Client: The target is a Toxin YqcG C-terminal domain-containing protein from Bacillales.

Target sequence: MYKRSSFRKGTRVKAESEAPKNASGKMICPTCGKDIPDSITINTKNGPVKRIGYDLDHYPDTWAERVVSMKTGEVKPTRKEVLDEYNARLRVQCHECNISHKFEGIEGTYKGEIKE

Starting minibinder: GMMKEVLGNVLQADFKYDGNLYVVYINIDTKDIKVDIFDLENDAKFIDTVYFDSSNGIDYDEVVKLIEKAHKGDEVAIKEFVKMVRKQRKEGLQ

In silico complex, binder last:
Amino acid sequence: MYKRSSFRKGTRVKAESEAPKNASGKMICPTCGKDIPDSITINTKNGPVKRIGYDLDHYPDTWAERVVSMKTGEVKPTRKEVLDEYNARLRVQCHECNISHKFEGIEGTYKGEIKE
Amino acid sequence: GMMKEVLGNVLQADFKYDGNLYVVYINIDTKDIKVDIFDLENDAKFIDTVYFDSSNGIDYDEVVKLIEKAHKGDEVAIKEFVKMVRKQRKEGLQ
């Protein structure tokens, strides 16, 4: 019911439009403060590949916190309502901050088994 | 070879299947798993990212073993993990 999925096409467009920008118009990672490059290089066994410089991050409530909230409500959501929430309130975050997960537990009430 | 450690708390794996490259990030602290997909038949163009965590009902230890085997080229493991990724993508498109 509450499992993660791919993000919808419009979700990225919305997050990009809302991202903080520096004076030259480049997006800024909200968690480390660095400029987000247009592309980054990932080194693999079969050589380098390029991808966009950011990922999407659920903020201020993490996905885990939103799942708890939906599970504790009196009315069980439909899968569509879960997906609508999954695609709501995403921020742009640089790839390294996103995969590190060092900044996702900063906001919200459910930080359970995070770190330490 | 072994999966690559990055950032001190992330394991990186990659493997190819059916014209795509899959790059997998496993966060050992939070047990979150992230997959970037590239279309090798179209200049390695980045296609999509999919995510797995406890909300997906996965067994982290079993999935990590599957990813490690896929990284080493185990064809059965590759097919099993790609099946999971494709299911995840289909559900996101609805």

Consultant: All structures and binding effects here are predicted by a model, not measured in a laboratory.

Client: Binder N9 hydrogen-bonds to the backbone of target S100, while binder D14 rests against target T44 and K45 and hydrogen-bonds to K45. N9L/D14V: good idea or bad idea?

Consultant: Bad idea; predicted binding drops sharply. Binder L9 gains packing and a backbone bond with target I99, but binder L7 and V10 lose that residue. Binder V14 keeps only target T44. Either disruption could contribute.

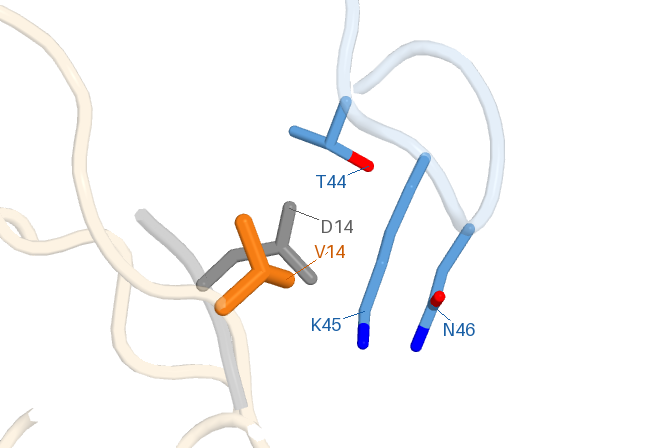
D14V beside target T44, K45 and N46, with the old side chain gray, the new one orange and target residues blue. Dashes in these pictures mark polar contacts in a single prediction; the discussion ignores those that don't recur across predictions.

Client: Binder L7 lies against target E96 and I99, and binder N9 bonds to target S100. Would L7Y/N9Y be worth keeping?

Consultant: No, predicted binding declines. Binder Y7 only grazes target S100, and Y9 engages target I99 while binder V10 loses it. Two bulky rings may fit this patch poorly.

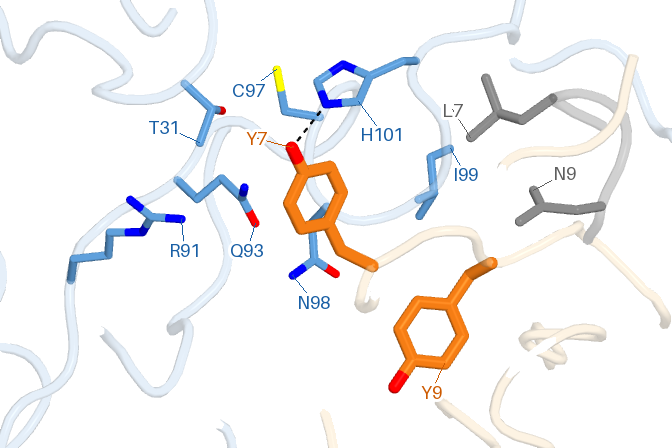
L7Y/N9Y near target C97, N98, I99 and H101, with the old binder overlaid on the new pose.

Client: Binder F38 packs against target V49 and R51; binder K72 just brushes target K45. Is F38E/K72E an improvement or a regression?

Consultant: A predicted regression. Neither glutamate makes much contact, and binder D36 and F46 stop packing against target R51. That arginine seems to need a broad surface to lie on more than another nearby negative charge.

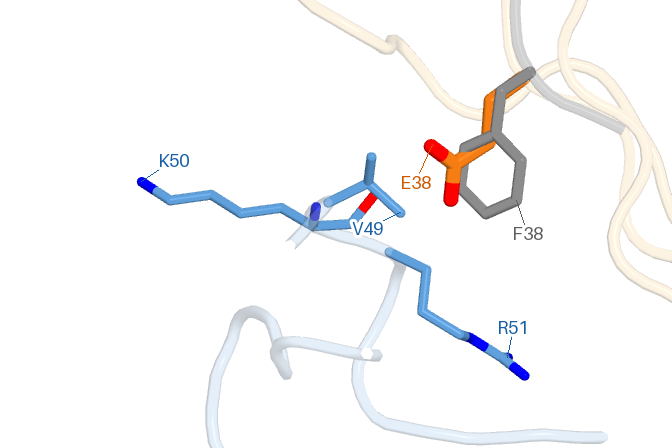
F38E beside target V49, K50 and R51.

Client: In the binder's second helix, Q88 bonds to target R4's backbone and touches target S5, while R89 hardly reaches target S6. Is it correct that Q88A/R89H outperforms the baseline?

Consultant: Correct, it is predicted to, and it becomes the baseline. Binder H89's backbone bonds to target S6. Binder V50 and Y51 gain packing and a backbone bond, respectively, with target S5. Binder D48 trades target S6 for a salt bridge with target R12, though binder D53 loses its bridge to target R4. Smaller side chains may let the target's N-terminal loop settle against the binder's fifth strand, but neither mutation can be credited alone.

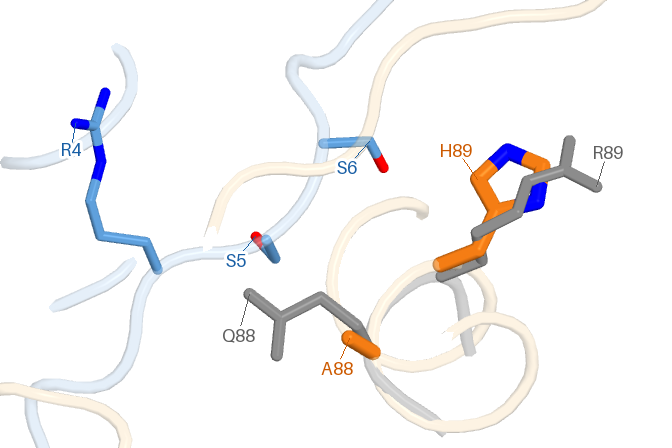
Q88A/R89H beside target R4, S5 and S6.

Client: Binder L21 touches target T44 and V49, and binder F38 covers target V49 and R51. L21V/F38Y: good idea or bad?

Consultant: Neither, really. Predicted binding holds steady, so the baseline stays. Both new residues keep the same partners, suggesting room for a shorter hydrophobic side chain at 21 and a ring hydroxyl at 38.

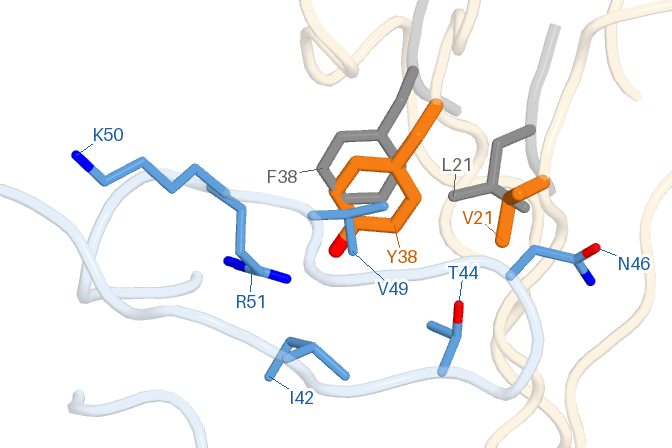
L21V/F38Y near target T44, V49 and R51.

Client: Binder D14 holds target T44 and K45, and binder F38 meets target V49 and R51. If D14W/F38W were adopted, would it be worth keeping?

Consultant: No, modelled binding weakens. Binder W38 adds target I42 and a bond to target K50's backbone, but binder W14 loses target K45, as does the backbone bond from binder H71. As with D14V, I suspect the lost polar grip on that loop.

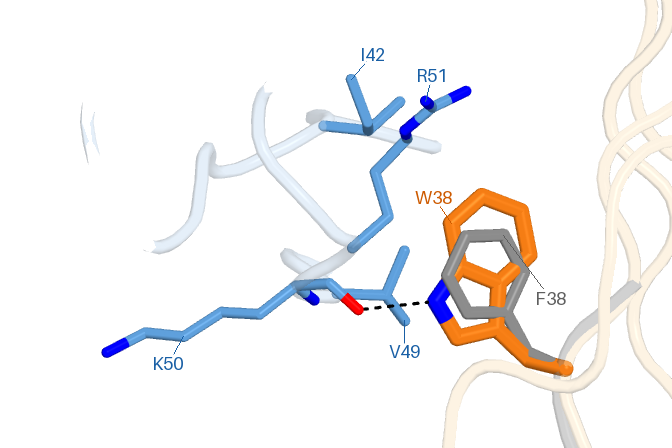
F38W among target I42, V49, K50 and R51.

Client: Binder Y25 lies on target H95 and I99; binder G92 skims target S5, S6 and R8. Is Y25T/G92L an improvement or a regression?

Consultant: A regression, by prediction. Binder L92 gains packing with target S5, S6 and L83, but binder T25 scarcely reaches target I99, and binder V50 and Y51 lose target S5. Threonine is probably too short to replace the ring, and leucine may crowd the loop.

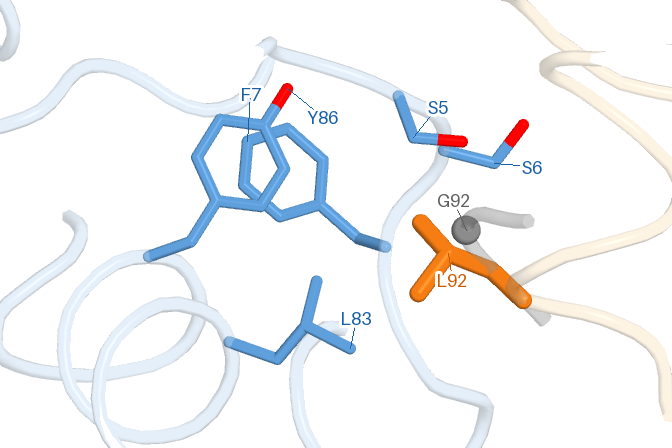
G92L near target S5, S6 and L83.

Client: Binder F46 packs against target R51 and I52, while binder H71 touches and bonds to target K45. Is it correct to say F46L/H71F beats the baseline?

Consultant: Incorrect; it is predicted to bind far worse. Binder L46 loses target I52. Binder F71 keeps its contacts, but binder D14 loses a bond to target K45 and binder D48 its bridge to target R12. Less aromatic coverage at 46 may matter, though the contacts don't fully explain so large a drop.

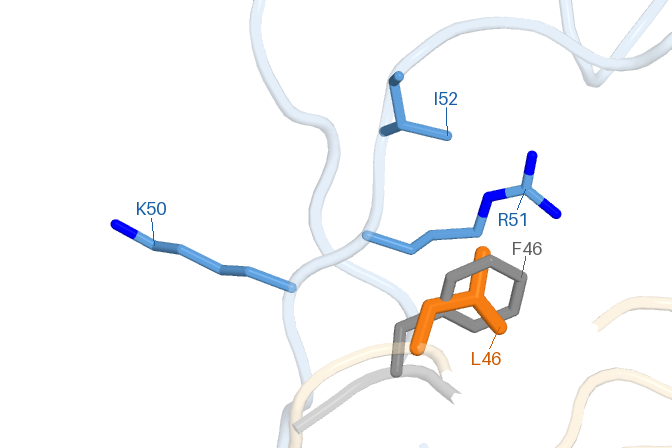
F46L beside target K50, R51 and I52.

Client: Binder L7 contacts target E96 and I99, and binder L40 grazes target N46. Is L7Q/L40A a good idea or a bad one?

Consultant: Neither; expected binding is about the same. Binder Q7 keeps target I99 and bonds to target E96's backbone, while binder A40 has no stable contact. Neither loop leucine looks essential.

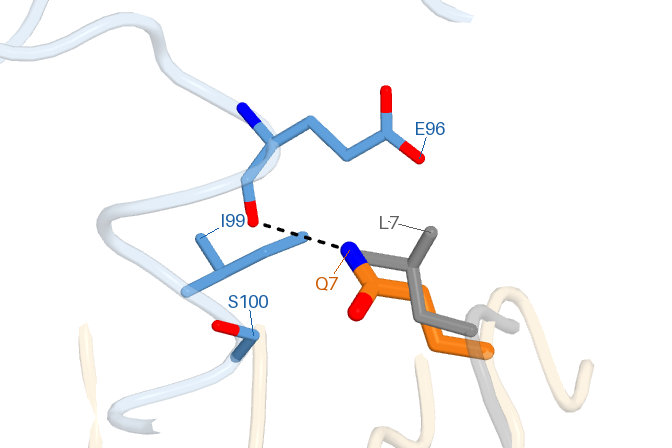
L7Q beside target E96, I99 and S100.

Client: Binder S55 touches and bonds to target Y2, and binder H89 bonds to target S6. Would S55T/H89W be worth adopting?

Consultant: Not especially; computed binding barely changes. Binder T55 keeps target Y2 and adds target V67. Binder W89 keeps the bond to target S6, which uses the binder's backbone and so plausibly tolerates a different ring.

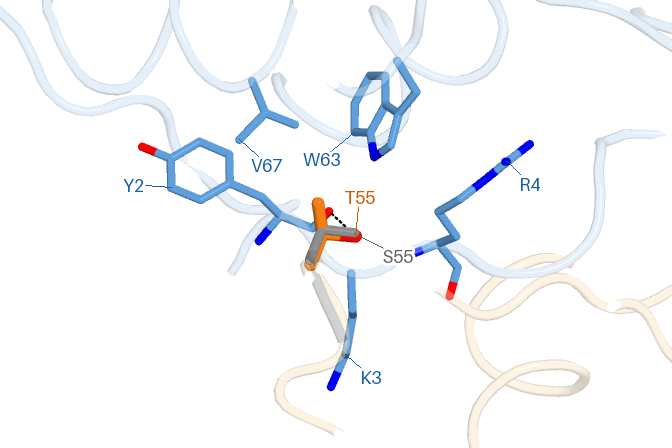
S55T near target Y2, K3, R4 and V67.

Client: Binder T30 rests on target H101, and binder D48 forms a salt bridge with target R12. Is T30E/D48M an improvement or a regression?

Consultant: A predicted regression, with the binder sitting differently. Binder E30 finds no steady partner, and binder M48 only brushes target R4. Methionine cannot replace the charge pair, but the changed pose makes the cause uncertain.

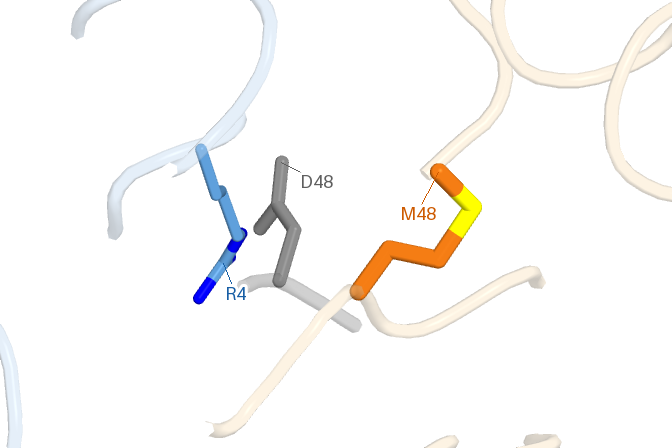
D48M near target R4, with the old binder overlaid on the new pose.

Client: With binder F38 on target V49 and R51, and binder D48 paired with target R12, does F38Y/D48E outperform the baseline?

Consultant: No, it is predicted to underperform. Binder Y38 keeps its partners, but E48 loses the salt bridge, and binder V50 and Y51 lose target S5. Since F38Y is tolerated alongside L21V, D48E is the likelier cause. It keeps the charge, so its extra length may be the problem.

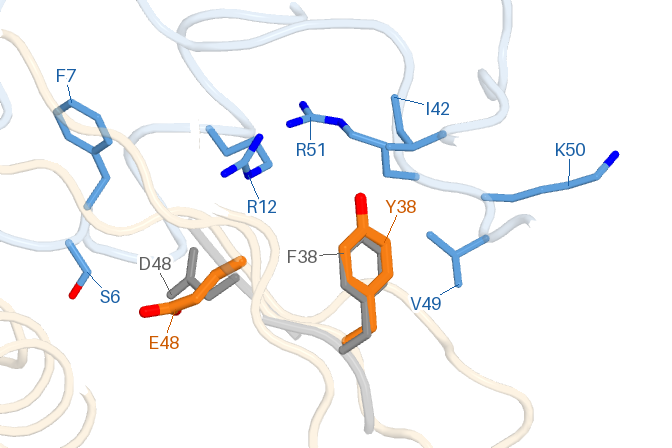
F38Y/D48E near target S6, R12, V49 and R51.

Client: Binder N9 bonds to target S100's backbone, and binder K72 lightly touches target K45. N9R/K72N: good idea or bad?

Consultant: Neither; modelled binding holds level. Binder R9 has no lasting contact and N72 stays peripheral. Binder K34 shifts from target D55 toward target H101. This suggests that the bond to target S100 and the salt bridge to target D55 are both dispensable.

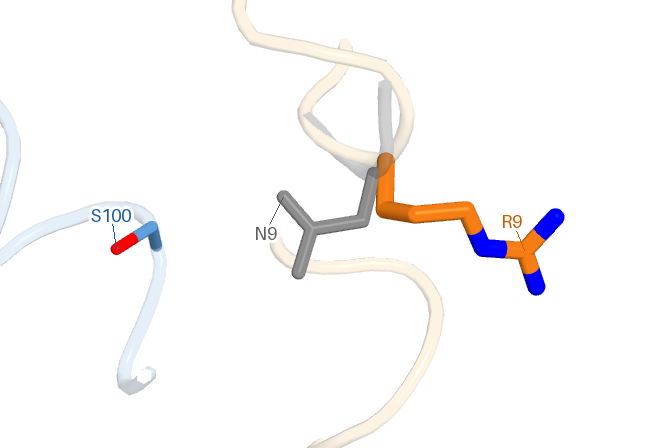
N9R near target S100.

Client: Binder A44 skims target V49 and K50, and binder F46 covers target R51 and I52. Would A44V/F46Q be worth keeping?

Consultant: No, predicted binding falls. Binder V44 packs against target V49. Binder Q46 keeps target R51 but exchanges packing on target I52 for a bond to its backbone, apparently a poor substitute for the ring.

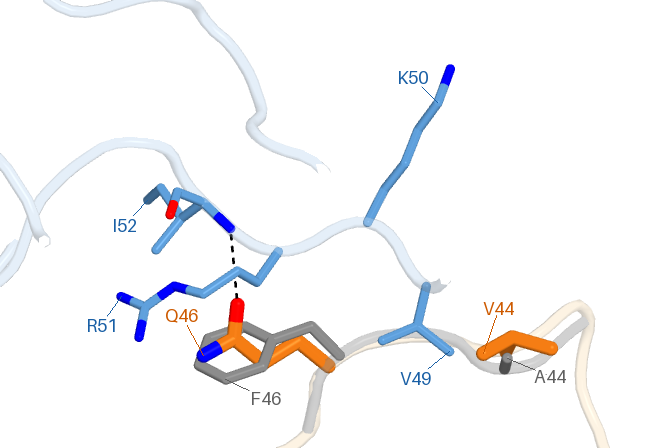
A44V/F46Q beside target V49, K50, R51 and I52.

Client: Binder K34 forms a salt bridge with target D55, bonds to target H95 and N98, touches target I99 and sits near the like-charged target R51. Binder L93 grazes target S6 and F7. Is K34P/L93Q an improvement or a regression?

Consultant: A predicted improvement, and the new baseline. Binder P34 only brushes target I99, but binder Y51 now bonds to target D55. Binder Q93 bonds to target S6 and the backbone of target F7. Relief of charge repulsion may help, as may the new loop bonds; this mutant doesn't separate them.

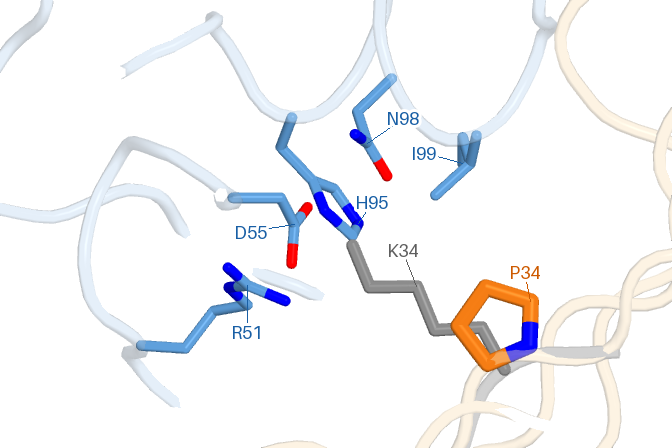
K34P near target R51, D55, H95, N98 and I99.

Client: Binder F46 lies on target R51 and I52. Binder Y51 packs against target R4 and F7 and bonds to target S5 and D55. Is it correct that F46D/Y51L outperforms this baseline?

Consultant: Incorrect; its predicted binding is weaker. Binder D46 keeps target R51 and bonds to target I52's backbone but no longer packs there. Binder L51, lacking a hydroxyl, loses target D55 while keeping the rest. Either missing ring could be responsible.

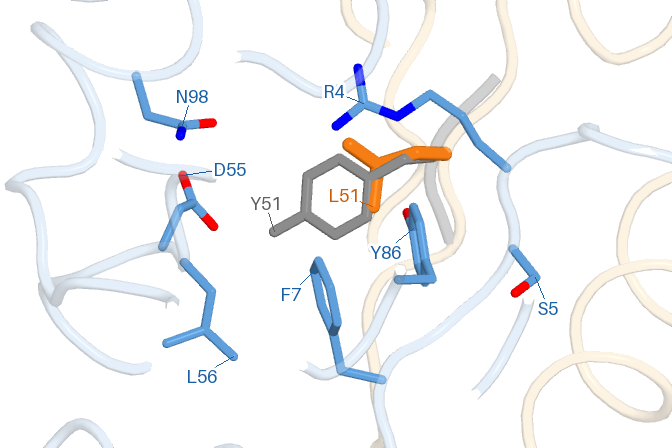
Y51L near target R4, S5, F7 and D55.

Client: Which design comes out best?

Consultant: The one carrying K34P/Q88A/R89H/L93Q. It is predicted to bind far better than the start, with a confidently modelled interface.

Its sequence: GMMKEVLGNVLQADFKYDGNLYVVYINIDTKDIPVDIFDLENDAKFIDTVYFDSSNGIDYDEVVKLIEKAHKGDEVAIKEFVKMVRKAHKEGQQ

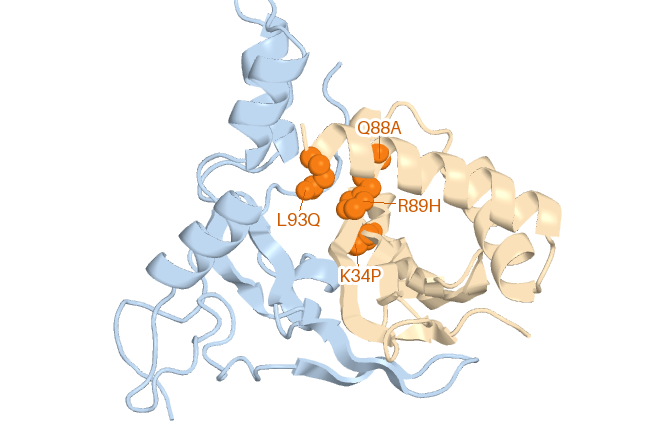
The final complex, with the target pale blue, the binder pale orange and the side chains of K34P/Q88A/R89H/L93Q as orange spheres.

Client: What does this target want from a binder?

Consultant: The mutations come in pairs, so single-position lessons are inferences. The predictions favor aromatic rings on the binder's strands: F46 on target R51 and I52, phenylalanine or tyrosine at 38 on target V49 and R51, Y25 on target H95 and I99, and Y51 on target R4 and F7. They also favor short acidic side chains, with binder D14 at target K45 and binder D48 at target R12.

Along the target's N-terminal loop, they favor binder A88 with H89, and a polar Q93, which comes paired with proline in place of binder K34. Binder positions 7, 21, 40, 55 and 89 tolerate some change.

They argue against hydrophobic replacements at binder position 14, longer side chains at 48, and removing the rings at 25, 38 or 46. New contacts elsewhere do not appear to repay those losses.